# A nanobody against a PRD domain-containing protein

Target, a PRD domain-containing protein: MRRTVMDDQLALRIQLFREGGQVKPEVADFVAAELAALEAEGHLVTEATAAMLTSHLMMAVGRLLNGEPIEQFLTDDQVAAELADHPEAVVRARAVAARAERELGAALPESEINFLGMHLAVLARHSPPAATS

Starting nanobody, numbered sequentially like the target: QVQLQESGGGLVQPGGSLRLSCAASGSISSIDEIGWYRQVPGKERELVATIIYDDFTLFADSARGRFTISRGNAKNTVYLQMNNLKPEDTAVYYCWSDRFSSKSGQTWGQGTQVTVSS

All structures and effects described here come from computation, and none has been measured in an experiment.

## CDR1 and the target's R13

Step 1 is E33→V. The binder's E33 forms a salt bridge with target R13 and a hydrogen bond to target S55. The mutation is strongly disfavored by the calculation, and the starting design remains the parent sequence. The variant cannot be placed reliably on the target. Valine can make neither polar interaction, which suggests that the glutamate helps anchor the complex.

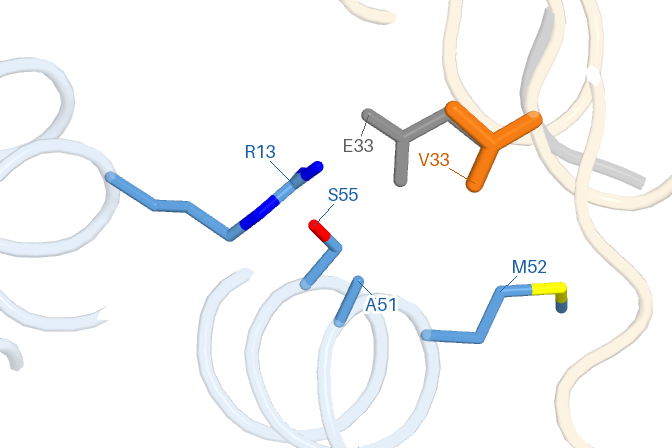
E33→V laid onto the earlier pose near target R13 and S55, with the old side chain gray, the new one orange and target residues blue. Dashes in these pictures mark polar contacts in a single prediction; the text counts only contacts that most of the models share.

## The CDR3 loop

Step 2, S102→P, replaces a serine that hydrogen-bonds to target E82 and, through its backbone, to target R125. The variant scores level with the parent sequence and is not kept. Proline rests against the target's E82 and V122, perhaps making up in close packing for the lost hydrogen bonds.

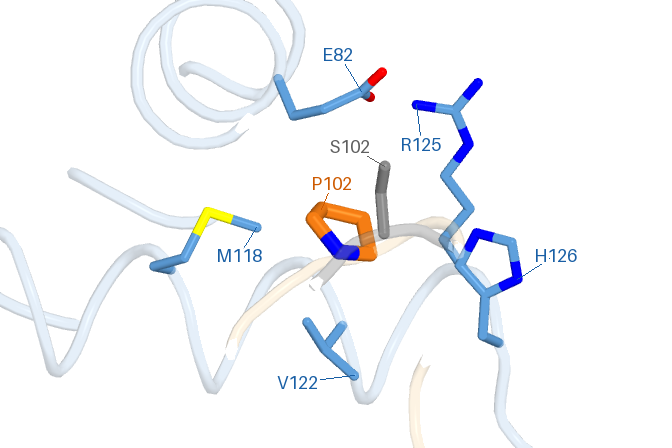
S102→P beside target E82, V122 and R125.

Step 3 is F100→A/Q106→S. The binder's F100 lies against target F115, M118 and H119, while Q106 contacts target A48 and bonds to the backbone of target E47. Predicted affinity is essentially unchanged, and the parent sequence stays. Alanine still reaches M118 and H119, serine only grazes A48, and the binder's E33 loses its bond to S55. Neither large side chain appears essential in this background.

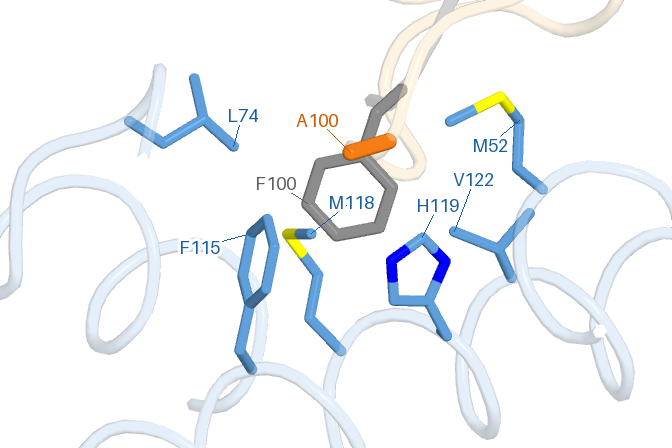
F100→A near target F115, M118 and H119.

## CDR1 and CDR2 against the target's helices

Step 4, D32→F, changes a CDR1 aspartate that only brushes target M52. It scores far above the parent sequence and takes its place. The new ring nestles among the target's M52, S55, H56 and F73, and the binder's Y53 switches its hydrogen bond from target H56 to the backbone of target E71. The likely gain comes from filling a partly hydrophobic site that a short, charged side chain leaves unused.

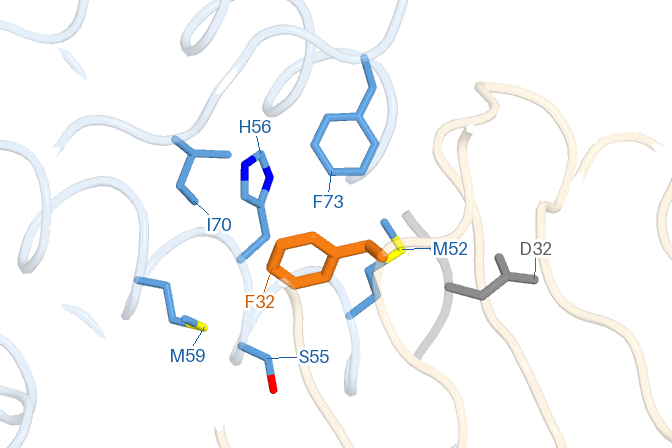
D32→F among target M52, S55, H56 and F73.

Step 5 is I52→F/K103→E. In CDR2, I52 contacts target F17, S55 and M59; in CDR3, the backbone of K103 bonds to target R125. The calculation favors the pair, and both mutations are carried forward. F52 meets the same residues as the isoleucine, while the backbone of E103 bonds to target H126. A larger ring may fill its site better, and an acid may suit the neighborhood of R125, but the two effects cannot be separated.

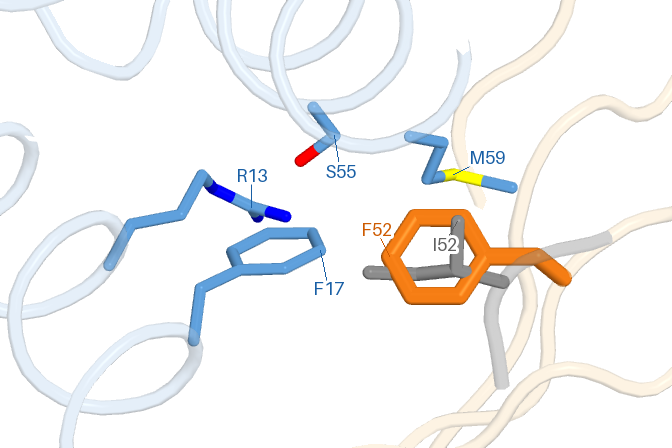
I52→F against target F17, S55 and M59.

Step 6 is D54→T/L58→R, both in CDR2. D54 forms a salt bridge with target R63, though it also lies against the like-charged target E71, and L58 contacts target F17. Predicted affinity is lower, so neither mutation is kept. T54 touches target M59 and holds R63 only through a backbone hydrogen bond. R58 gives up F17 and sits near the positive target R13. The lost salt bridge and the new repulsion could each contribute.

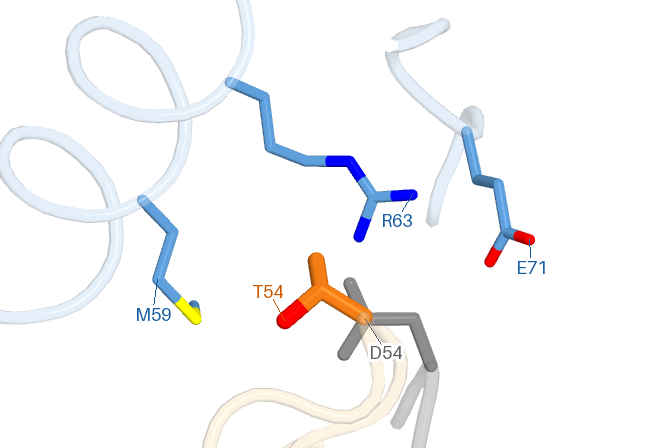
D54→T near target M59, R63 and E71.

## The rim around target E82 and R125

Step 7, S30→R/S102→T, alters two lightly engaged serines: S30 skims target F73 and L74, and S102 now only skims target R125 and H126. The variant scores above the parent sequence and replaces it. R30 lies along target L74 and forms a salt bridge with target E82. T102 leans on R125 and makes backbone hydrogen bonds to R125 and H126. Both positions gain firmer contacts, so either or both may be responsible.

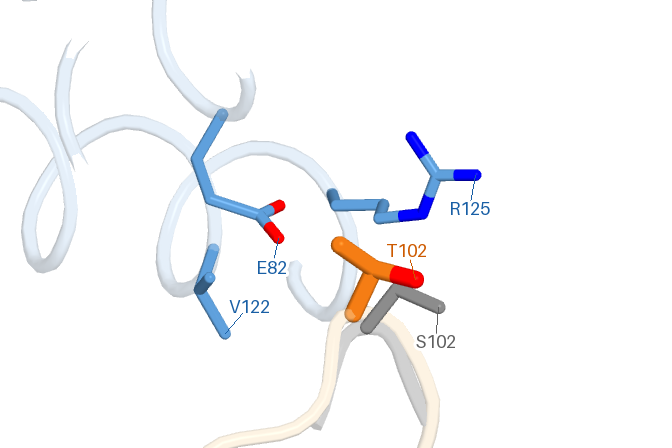
S102→T beside target E82, V122 and R125.

Step 8 is E33→V/S104→L. The binder's E33 still pairs with target R13, and S104 makes slight contact with target H126. Predicted affinity is much lower, and the parent sequence stands. The pose shifts, leaving V33 in faint contact with target M52 and L104 with target E82, V122 and R125. The binder's R30 also loses its salt bridge. Given step 1, removing E33 is the probable cause, although the leucine is not tested alone.

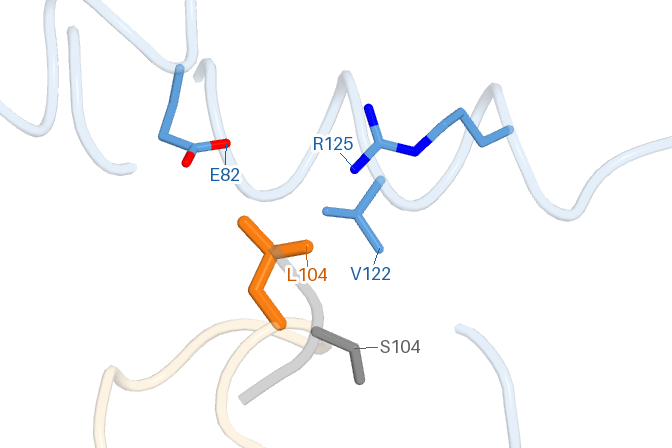
S104→L near target E82, V122 and R125, with the old binder laid onto the new pose.

## Around target M52 and the E71–F73 loop

Step 9, R99→N, replaces a CDR3 arginine that hardly contacts target M52. The mutation is disfavored by the calculation and dropped. Asparagine makes no lasting contact with the target, and elsewhere the binder loses the R30 salt bridge and the Y53 hydrogen bond. The arginine's own contacts do not explain this; it may support the neighboring loops.

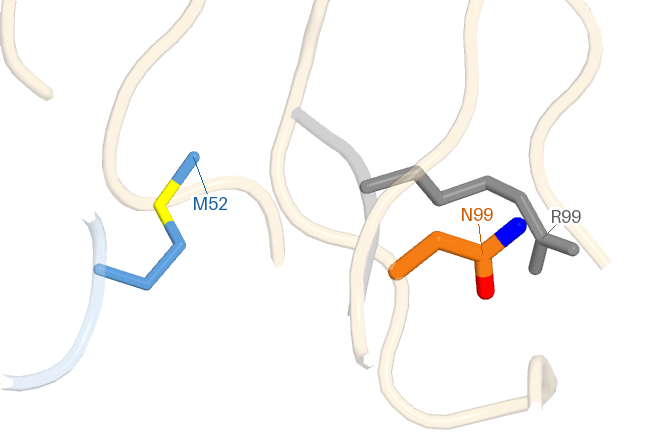
R99→N near target M52.

Step 10 is Y53→M. This CDR2 tyrosine lies against target E71 and F73 and hydrogen-bonds to the E71 backbone. The variant scores below the parent sequence and is set aside. Methionine retains only F73, which suggests that a flexible hydrophobic chain cannot replace the combination of ring and hydroxyl.

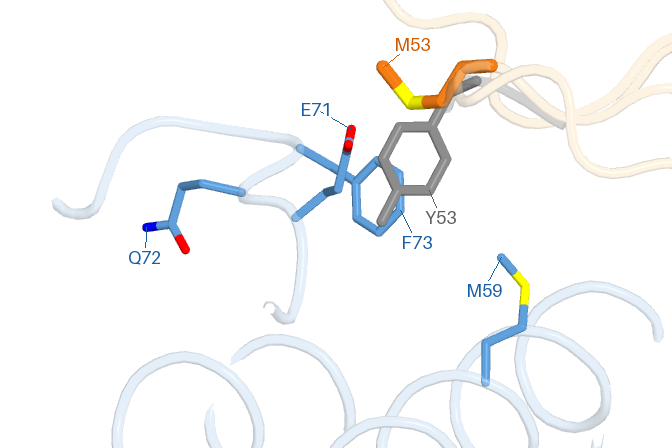
Y53→M beside target E71, Q72 and F73.

Step 11 is F32→Y/Y53→R. The binder's F32 sits among target M52, S55, H56 and F73, and Y53 holds target E71 and F73. Predicted affinity is lower, leaving the parent sequence in place. Y32 keeps only M52 and H56. R53 touches F73 but forms no salt bridge with E71. The added hydroxyl may fit poorly at 32, though the lost contacts at 53 could be enough, as in step 10.

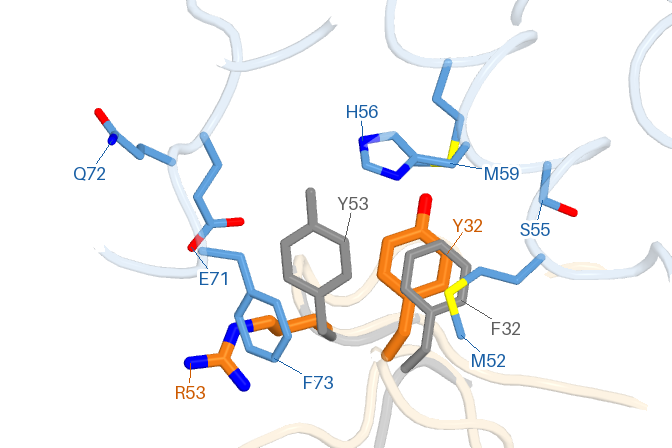
F32→Y/Y53→R near target M52, H56, E71 and F73.

Step 12, F32→I/E103→D, changes the same ring at 32 along with the binder glutamate whose backbone bonds to target H126. The calculation strongly disfavors the pair, and it is not adopted. Isoleucine reaches target M52 and F73 but not S55 or H56, and D103 only grazes H126. A branched side chain probably fills the site less well than a flat ring, although the lost bond at 103 may share the cost.

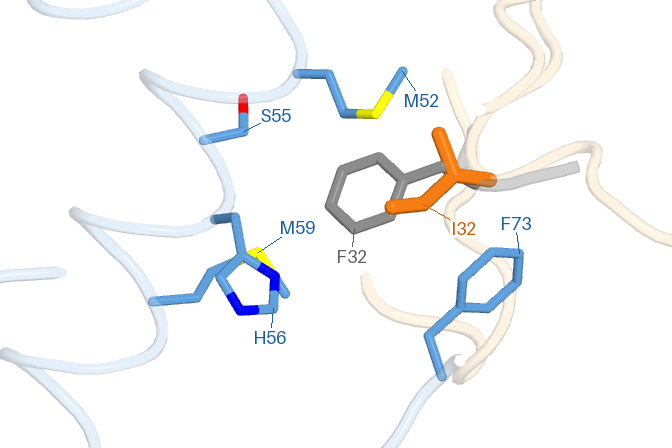
F32→I among target M52, S55, H56 and F73.

Step 13 is Y53→F/D98→I. Y53 provides the bond to the backbone of target E71, and D98 in CDR3 rests against target M52. This variant scores far below the parent sequence, which is retained. F53 contacts target I70 and F73 but has no hydroxyl for E71, while I98 still meets M52. The missing bond fits the other results at 53, but the size of the drop may also reflect the loss of the aspartate.

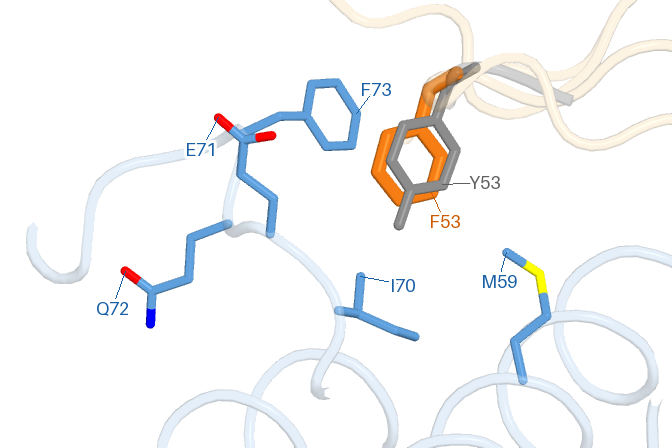
Y53→F near target I70, E71 and F73.

## CDR2 and the surface near target F17

Step 14 is F52→N/D54→N. The binder's F52 covers target F17, S55 and M59, and D54 pairs with target R63. Both mutations are discarded, as predicted affinity is lower. N52 retains only a glancing contact with M59. N54 hydrogen-bonds to R63 and to the backbone of target E71, but these bonds apparently do not offset the loss of the ring, the salt bridge or both.

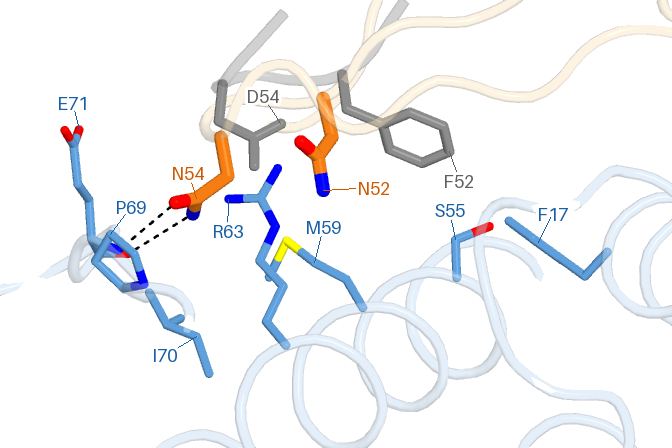
F52→N/D54→N near target F17, M59, R63 and E71.

Step 15, F59→G/W96→K, removes two peripheral aromatics: F59 in CDR2 brushes target L16, and W96 in CDR3 brushes target R13. The calculation shows no clear preference, and the parent sequence is unchanged. G59 stays in marginal contact with L16, and K96 brings a positive charge near R13 with no evident net penalty. Neither ring seems to contribute much to the interface.

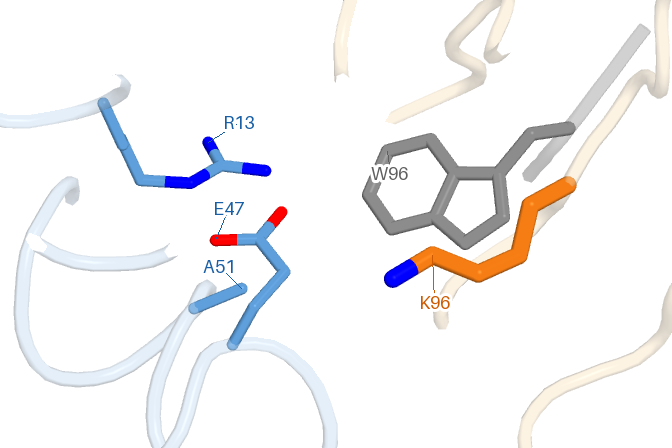
W96→K near target R13, E47 and A51.

## What this target wants from a binder

The best design carries S30→R, D32→F, I52→F, S102→T and K103→E. It scores far above the starting nanobody, and its interface is predicted with confidence.

Final sequence: QVQLQESGGGLVQPGGSLRLSCAASGSISRIFEIGWYRQVPGKERELVATIFYDDFTLFADSARGRFTISRGNAKNTVYLQMNNLKPEDTAVYYCWSDRFSTESGQTWGQGTQVTVSS

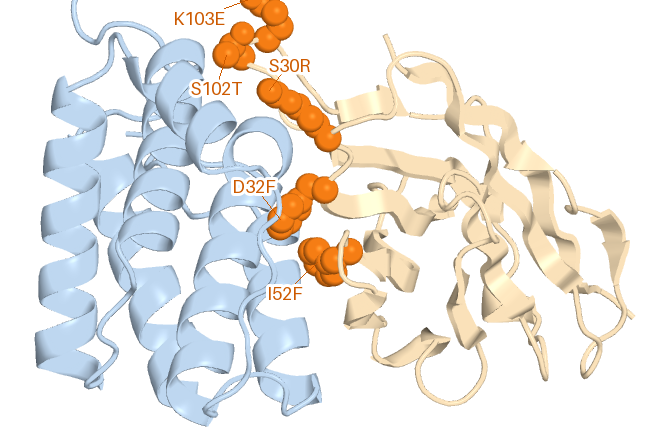
The final complex, with the target pale blue, the binder pale orange and the side chains that differ from the start as orange spheres.

The predictions favor a phenylalanine at binder position 32 to fill the site formed by target M52, S55, H56 and F73, a glutamate at 33 to pair with target R13, and a tyrosine at 53 to reach the backbone of target E71. These preferences, and the less easily explained one for arginine at 99, rest on single mutations.

Paired mutations give less certain support to an aromatic at 52 and a hydrophobic residue at 58 against target F17, and to an aspartate at 54 facing target R63. At the rim, they favor arginine at 30 for target E82, with threonine at 102 and glutamate at 103 beside target R125 and H126.

The changes to avoid, by these calculations, are removing the acid at 33, replacing the tyrosine at 53 and shortening R99 to asparagine. Smaller or more polar residues at 32 and 52, and neutral ones at 54, also look unpromising. Binder positions 59, 96, 100 and 106 appear more tolerant in the backgrounds tested.